Substitutions in a nanobody against alpha-tocopherol transfer protein

The target is the CRAL-TRIO domain of mouse alpha-tocopherol transfer protein.

Target sequence: RPRSILGLLKAGYHGVLRSRDSTGSRVLIYRIAYWDPKVFTAYDVFRVSLITSELIVQEVETQRNGVKAIFDLEGWQVSHAFQITPSVAKKIAAVLTDSFPLKVRGIHLINEPVIFHAVFSMIKPFLTEKIKDRIHLHGNNYKSSMLQHFPDILPREYGGKEFSME

Starting nanobody, numbered sequentially along the chain: EVQLVESGGGVVQPGGSLRLSCAASGFDFEDYNMSWVRQAPGKGPEWVSAIIFSSVLIYYADSVKGRFTISRDNSKNTLYLQMNSLRPEDTALYYCAKDTAFPRNIEEHISSQGTLVTVSS

Backbone model:
């Protein structure tokens, strides 16, 4: 039975930053704390990103320069991890390498809990070396390293100077 | 055809132990998360425990933590639930479940007859 993914967008799970980064890439943000795994599956979460991508692919500059993603993993729980089967892990990897309509130039993980490393180990075998080199794990003290990657465009809650996303 | 066959249920006194087994066939067992669900008479189903395909992550309901142990043997396509220190409240029909439905839509993923556990004097 299908579920509307508008609930994920209304909850604030996903957003697009106002400004491009210094390389011209569009920057997307995903906040795990706003994903309720009792309501939404990992496939629903994927659909939000694909829908957003279909909208921004219209931008010539985005087609040229690709996208970067920030995943705020604060709030990651065992119930989220159970959404990641080998089938889902293969799909994540395929999207990152070939199936995503835009080039993924960087993936930035912040606030990753220890339990998330088990999930990452399930996905990692399916990734190319090229994609692995584009994944940056910043940990809990992420603000200085994130500012090096995204000067002047981050919302204040992530250590930048922009207005809050909410 | 996907088949899940539970066994090991029975009648036991409070404080006793039982070991439930679930024999799986018709799918690549090692690729799926597995769980135990129980349904007490006249009540809705509840998640008892879940184990991820690689066994590195396990969930237990608060009511069973420290008493029940879930495990799997991927070489035998078998899921297990070791139940110790059983209480009358554990009386229920126990099902194994395939897939990542946990923690949602518990009723959509009951696909077997289950095995009955009765805890009484």
């Amino acid at each position: 039975r299908p579920r509307s993914i508008l609930g994920l967008l209304k909850a604030g799970y996903h957003g697009v930053l106002r400004s491009r980064d210094s390389t011209g890439s569009r920057v997307l943000i995903y906040r795990i704390a706003y994903w309720d795994p009792k309501v939404f599956t990992a496939y629903d979460v994927f659909r939000v990103s694909l829908i957003t991508s279909e909208l921004i692919v219209q931008e010539v500059e985005t087609q040229r320069n690709g996208v970067k993603a920030i995943f705020d993993l604060e709030g990651w729980q065992v119930s989220h991890a159970f959404q990641i089967t080998p089938s889902v892990a293969k799909k994540i990897a395929a999207v990152l390498t070939d199936s995503f309509p835009l080039k993924v130039r960087g993936i930035h993980l912040i606030n990753e809990p220890v339990i998330f490393h088990a999930v990452f180990s399930m996905i990692k075998p399916f990734l190319t070396e090229k994609i692995k080199d584009r994944i940056h794990l910043h940990g809990n003290n992420y603000k200085s390293s994130m500012l090096q990657h995204f000067p002047d465009i981050l919302p204040r809650e992530y250590g930048g100077k922009e207005f809050s996303m909410e | 055809e996907v088949q899940l066959v539970e066994s090991g249920g029975g009648v036991v006194q409070p404080g006793g132990s039982l070991r439930l087994s679930c024999a799986a066939s018709g799918f690549d067992f090692e690729d799926y998360n597995m769980s135990w669900v129980r349904q007490a008479p006249g009540k809705g189903p509840e998640w008892v425990s879940a184990i991820i395909f690689s066994s590195v992550l396990i969930y237990y309901a608060d009511s069973v933590k420290g008493r029940f142990t879930i495990s799997r043997d991927n070489s035998k396509n078998t899921l297990y639930l070791q139940m110790n220190s059983l209480r009358p409240e554990d009386t229920a029909l126990y099902y194994c479940a395939k897939d990542t439905a946990f923690p949602r839509n518990i009723e959509e993923h009951i696909s077997s007859q289950g095995t009955l556990v009765t805890v009484s004097s």

All structures and binding effects here are computed predictions, and experiments might show something different.

Step 1 makes Thr100Gln, Pro103Asn and Asn105Asp in the binder. Between this variant and the starting design, our incumbent, neither is predicted to bind better. The start has no reliable modelled pose. In the variant, the new asparagine rests against target Lys38, the glutamine grazes target Thr41, Tyr43, Phe82 and Gln83, and the aspartate finds no steady partner. The substitutions are not kept.

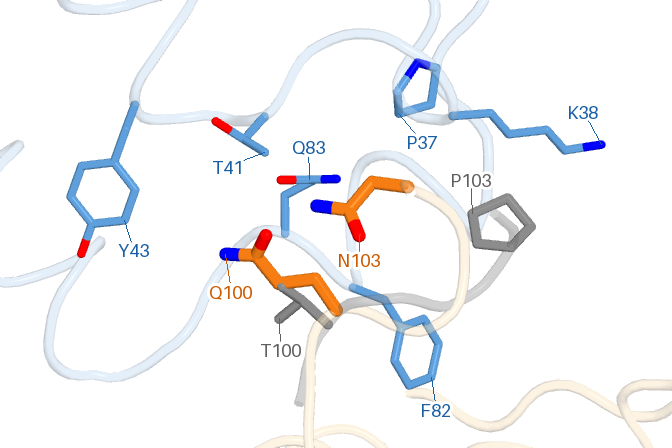
Pro103Asn and Thr100Gln near target Lys38, Thr41 and Phe82, with the old binder laid onto the new pose, old side chains gray, new ones orange and target residues blue. In every panel, a dashed line is a polar contact in that particular model; only those that persist from model to model count as bonds in the text.

Step 2 puts Leu57Ile, Phe102Leu and Arg104Glu on the binder, and predicted binding goes down against the incumbent. A branch moves, an aromatic ring disappears and a charge reverses, but neither design has dependable contacts to show which matters.

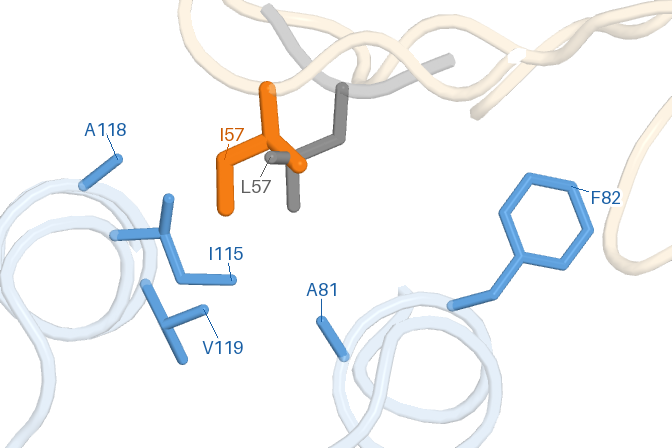
Leu57Ile with target Ala81, Phe82, Ile115 and Ala118.

In step 3, our model suggests that Arg104Gln slightly hinders recognition of the target. Glutamine remains polar but gives up arginine's charge and some reach. The pose is still uncertain, leaving this small loss unexplained.

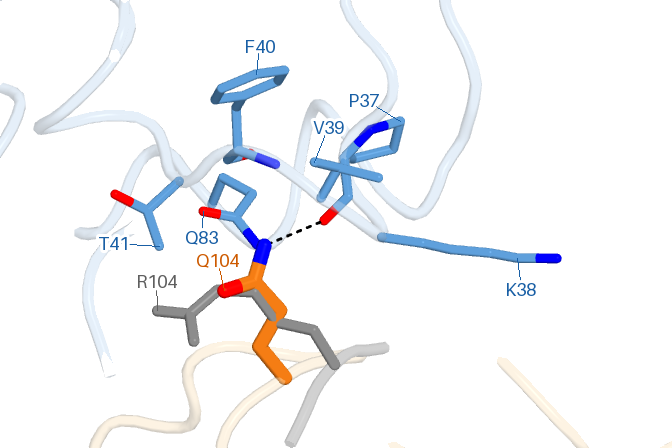
Arg104Gln with target Pro37, Lys38 and Thr41.

Step 4 pairs Leu57Ile with Phe102Leu, which seems to do nothing to predicted binding, and the pose stays unresolved. Step 2 differs only by Arg104Glu, so the glutamate probably causes the loss there. A flat result for a pair can mean either that both substitutions are neutral or that they cancel.

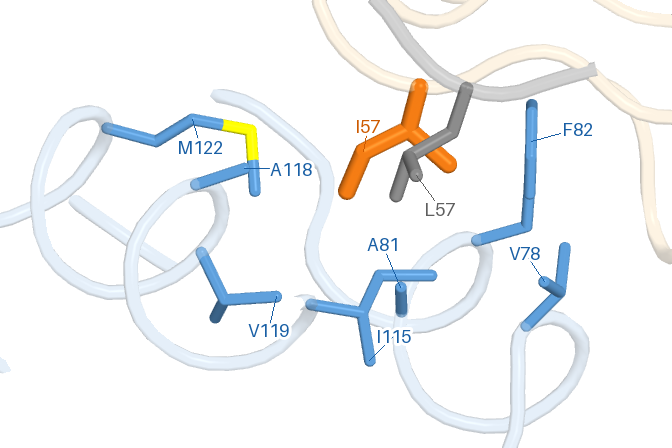
Leu57Ile with target Val78, Ala81, Phe82 and Ile115.

In step 5, there is reason to expect that Phe102Leu alone makes binding weaker. Leucine is hydrophobic too, so the ring's size or flat face may matter, though no trustworthy pose confirms it. This points toward cancellation in step 4.

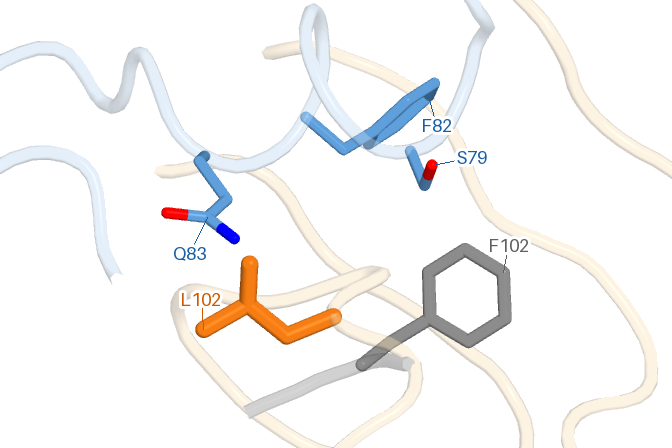
Phe102Leu with target Ser79, Phe82 and Gln83.

Step 6 compares Thr100Asn with the incumbent, and the incumbent is the better predicted binder. An amide replaces threonine's hydroxyl and methyl groups, but there are no reliable contacts to explain the cost.

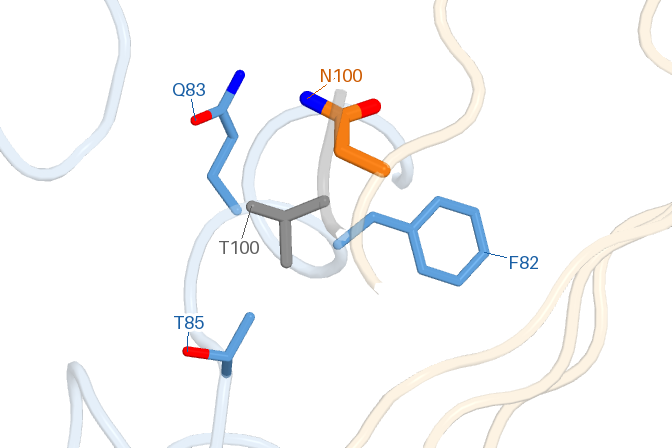
Thr100Asn with target Phe82, Gln83 and Thr85.

Step 7 places Phe53Tyr on the binder, and computed binding falls. Tyrosine adds only a hydroxyl, which can be costly to bury without a hydrogen-bond partner. With the pose unsettled, that explanation is conjecture. The starting design remains the incumbent.

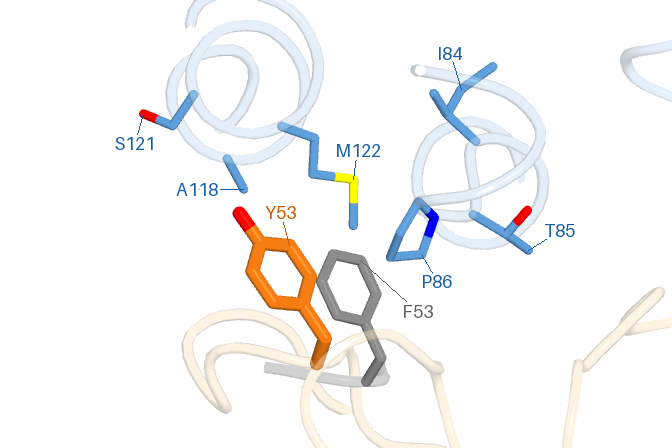
Phe53Tyr with target Ile84, Thr85, Pro86 and Met122.

In step 8, our model suggests that Leu57Ile alone enhances recognition of the target. The binder now takes a well-defined pose, with the isoleucine nestled against target Ala81, Phe82, Ile115 and Ala118, a nonpolar patch formed by two helical stretches. Isoleucine has the same atoms as leucine but branches closer to the backbone, so the gain plausibly comes from shape. This variant becomes the incumbent.

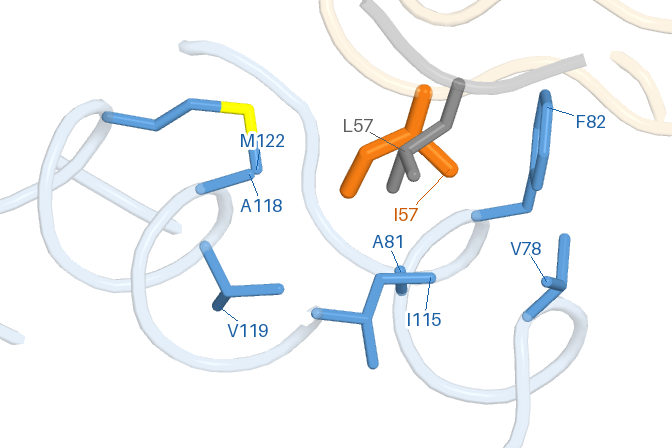
Leu57Ile with target Ala81, Phe82, Ile115, Ala118 and Met122.

Step 9 combines Asn33Trp, Pro103Lys and Arg104Asn, which seems to hurt predicted binding badly. In the incumbent, binder Asn33 lies against target Phe82 and hydrogen-bonds to the backbone of target Phe82 and Ile84. Binder Pro103 touches target Lys38 and Ser79, while binder Arg104 bonds to the backbone of target Pro37 and lies along target Lys38 and Thr41. The variant has no reliable pose. Tryptophan may be too bulky for asparagine's place, and lysine may repel target Lys38, but the effects cannot be separated.

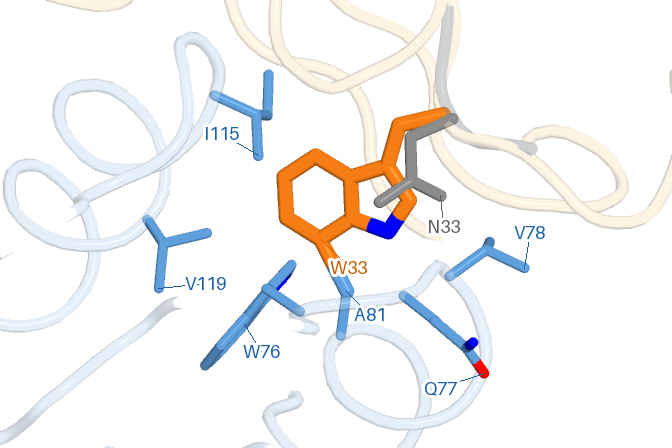
Asn33Trp with target Trp76, Gln77, Val78 and Ala81, with the old binder laid onto the new pose.

In step 10, Arg104Asp is expected to make binding neither stronger nor weaker. The arginine's contacts with target Pro37, Lys38 and Thr41 give way to a salt bridge with target Arg1. Binder Phe53 gains contact with target Ile84, while binder Pro103 leaves target Lys38 and Ser79. The gains and losses may balance, and the incumbent stays. Despite the earlier glutamate result, an acidic side chain can apparently be tolerated here.

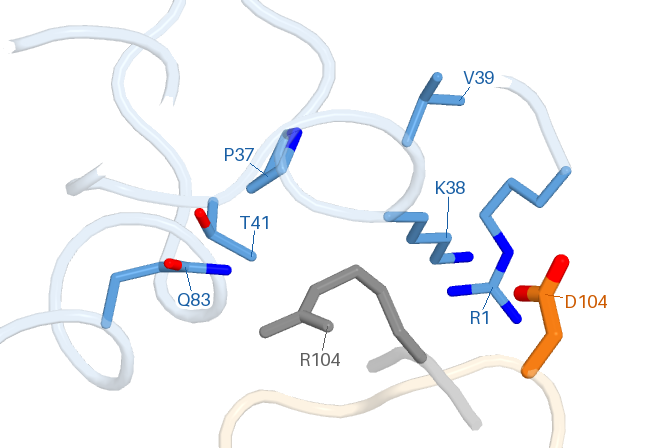
Arg104Asp with target Arg1, Pro37, Lys38 and Thr41.

Step 11 introduces Val56Leu, Thr100Arg and Ala101Pro. Of the two designs, the variant is by far the better predicted binder. Where threonine only brushed target Phe82, the longer arginine reaches a target loop, hydrogen-bonding to the backbone of its Pro37 and leaning on its Thr41. The alanine had no steady contact, whereas proline sits against target Phe82 and may also stiffen the binder's loop.

The leucine only skims target Ala118, Ser121 and Met122, although valine sat firmly against the first and last of these. Elsewhere, binder Phe53 gains target Ile84 and binder Tyr59 gains target Val78. The contacts suggest roles for the arginine and proline, but no variant isolates either. All three substitutions pass into the new incumbent.

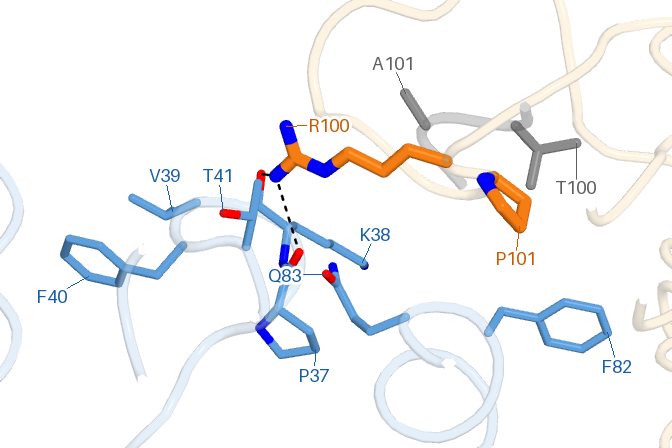
Thr100Arg and Ala101Pro with target Pro37, Lys38, Thr41 and Phe82.

Step 12 puts Leu56Arg, Tyr59Phe and Arg104Tyr on the binder, and predicted binding drops far below the incumbent's. No dependable pose remains. The first substitution brings charge near the nonpolar target Ala118 and Met122, the second removes the hydroxyl from a ring resting on target Val78 and Phe82, and the third sets a ring where a flexible chain met target Lys38. Any of them could contribute.

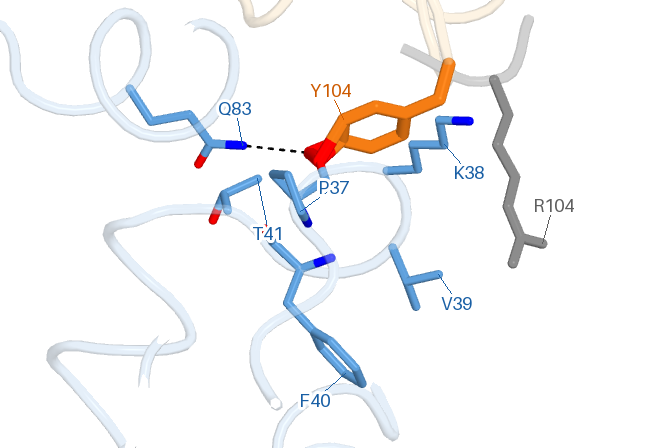
Arg104Tyr with target Pro37, Lys38, Val39 and Thr41.

In step 13, our model suggests that Asp31His, Ser54Ile and Tyr59Val together severely hinder recognition. In the incumbent, binder Asp31 lightly touches target Thr85 and Pro86, and binder Ser54 just reaches target Met122. Valine probably cannot cover target Val78 and Phe82 as tyrosine does. However, the variant's pose is uncertain, and light contact does not clear the other two positions of blame.

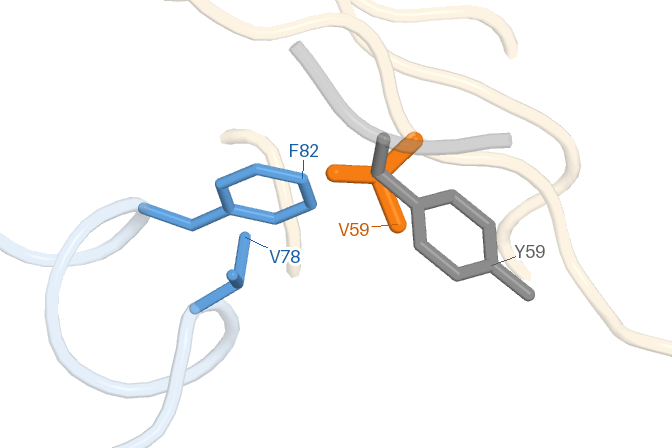
Tyr59Val with target Val78 and Phe82.

Step 14 pairs Pro103Ala with Arg104Gln, which seems to help predicted binding. Alanine, like the proline before it, only grazes target Lys38. Glutamine keeps arginine's packing against that lysine and adds a backbone-to-backbone hydrogen bond with it, while binder Leu56 settles onto target Met122. Removing proline may let the loop adjust, and removing a positive charge beside lysine may ease repulsion. Yet Arg104Gln alone was slightly unfavorable in step 3, so any benefit from it would depend on context. Both substitutions join the incumbent.

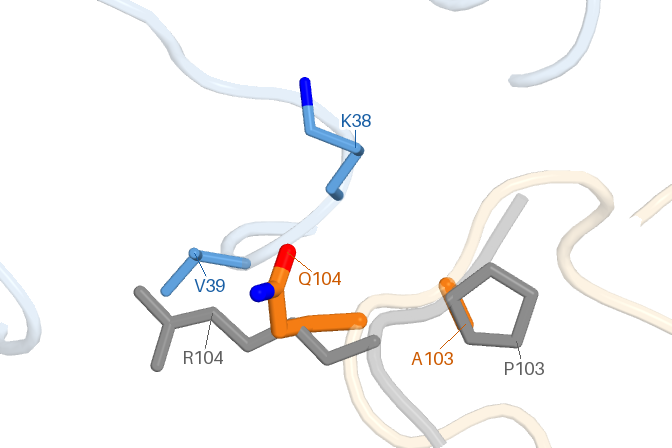
Arg104Gln and Pro103Ala with target Lys38 and Val39.

In step 15, there is reason to expect that Asn33Tyr, Phe53Trp and Gln104Asp make binding much weaker. The binder can no longer be placed reliably. Tyrosine probably cannot reproduce asparagine's bonds to the target backbone, and tryptophan may crowd the site that phenylalanine fills against target Ile84, Thr85, Pro86 and Met122. Aspartate was tolerated in step 10, making the larger rings likelier causes, although the binder's loop has since changed.

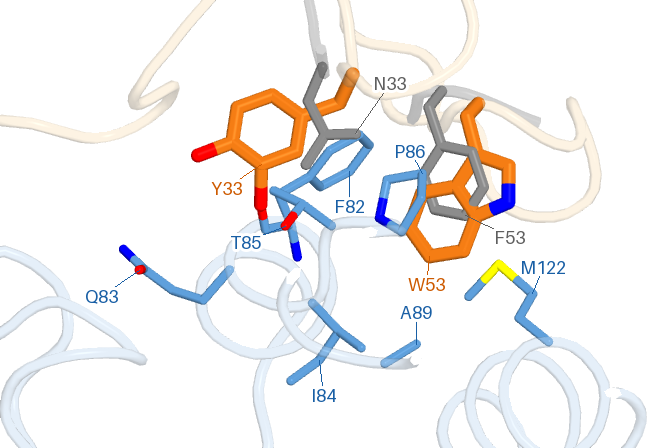
Phe53Trp and Asn33Tyr with target Phe82, Ile84, Pro86 and Met122.

Step 16 sets Ser54Ile against the incumbent, and the incumbent is much the better predicted binder. Serine makes only glancing contact with target Met122, yet replacing it leaves no convincing pose. A bulky, branched side chain may crowd the interface or distort the loop carrying binder Phe53. This substitution could also account for much of the loss in step 13.

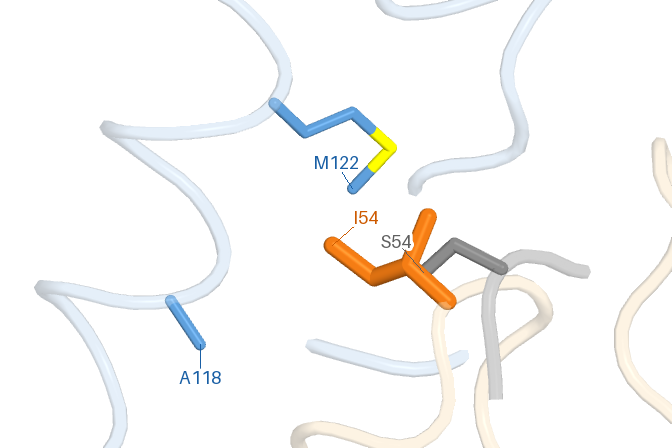
Ser54Ile with target Ala118 and Met122.

In step 17, Phe102Ser seems to hurt predicted binding greatly. The incumbent's ring lies against target Ser79 and Phe82, whereas the variant has no settled pose. Small, polar serine presumably cannot replace that packing. Since leucine also lost ground in step 5, hydrophobicity alone appears insufficient here.

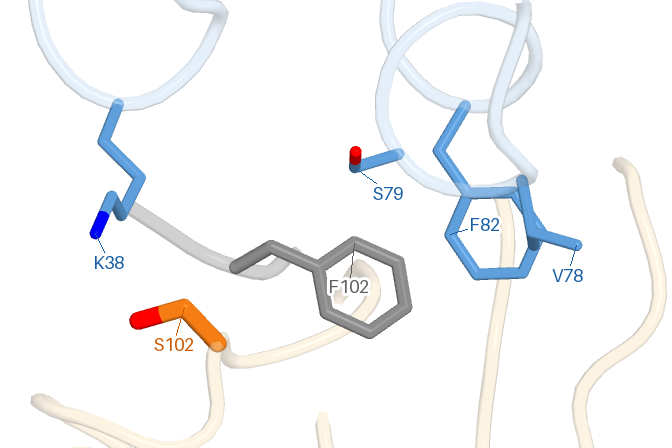
Phe102Ser with target Lys38, Val78, Ser79 and Phe82.

The best design overall comes from step 14 and is predicted to bind far better than the start. It carries Val56Leu, Leu57Ile, Thr100Arg, Ala101Pro, Pro103Ala and Arg104Gln.

Final sequence: EVQLVESGGGVVQPGGSLRLSCAASGFDFEDYNMSWVRQAPGKGPEWVSAIIFSSLIIYYADSVKGRFTISRDNSKNTLYLQMNSLRPEDTALYYCAKDRPFAQNIEEHISSQGTLVTVSS

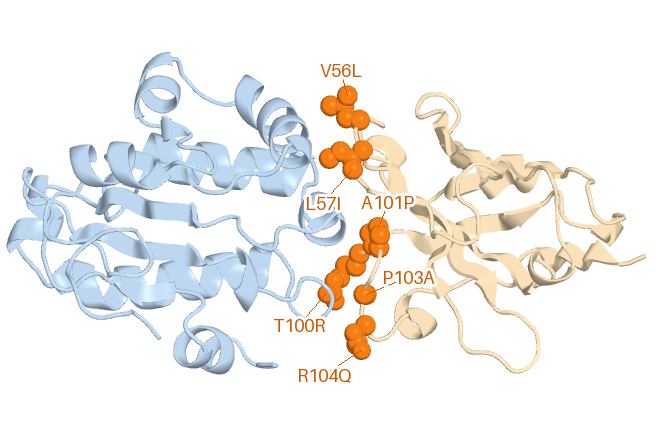
The whole final complex, with the target pale blue, the binder pale orange and side chains that differ from the start as orange spheres.

The predictions favor a binder that surrounds target Phe82, here using its own Asn33, Ala50, Ile52, Ile57, Tyr59, Pro101 and Phe102. Single substitutions in the binder give the clearest preferences: isoleucine over leucine at 57, phenylalanine at 53 and 102, and small serine over isoleucine at 54.

They also favor hydrogen bonds to the target's backbone. Binder Asn33 bonds to target Phe82 and Ile84, the long binder Arg100 reaches target Pro37 and Lys38, and the backbone of binder Gln104 pairs with that of target Lys38. The preferred side chain at binder position 104 seems to depend on its neighbors.

The binder substitutions to avoid are tyrosine at 53, isoleucine at 54, and leucine or serine at 102. Large rings at 33 and replacements for binder Tyr59 also look unfavorable, though that evidence comes only from combined substitutions.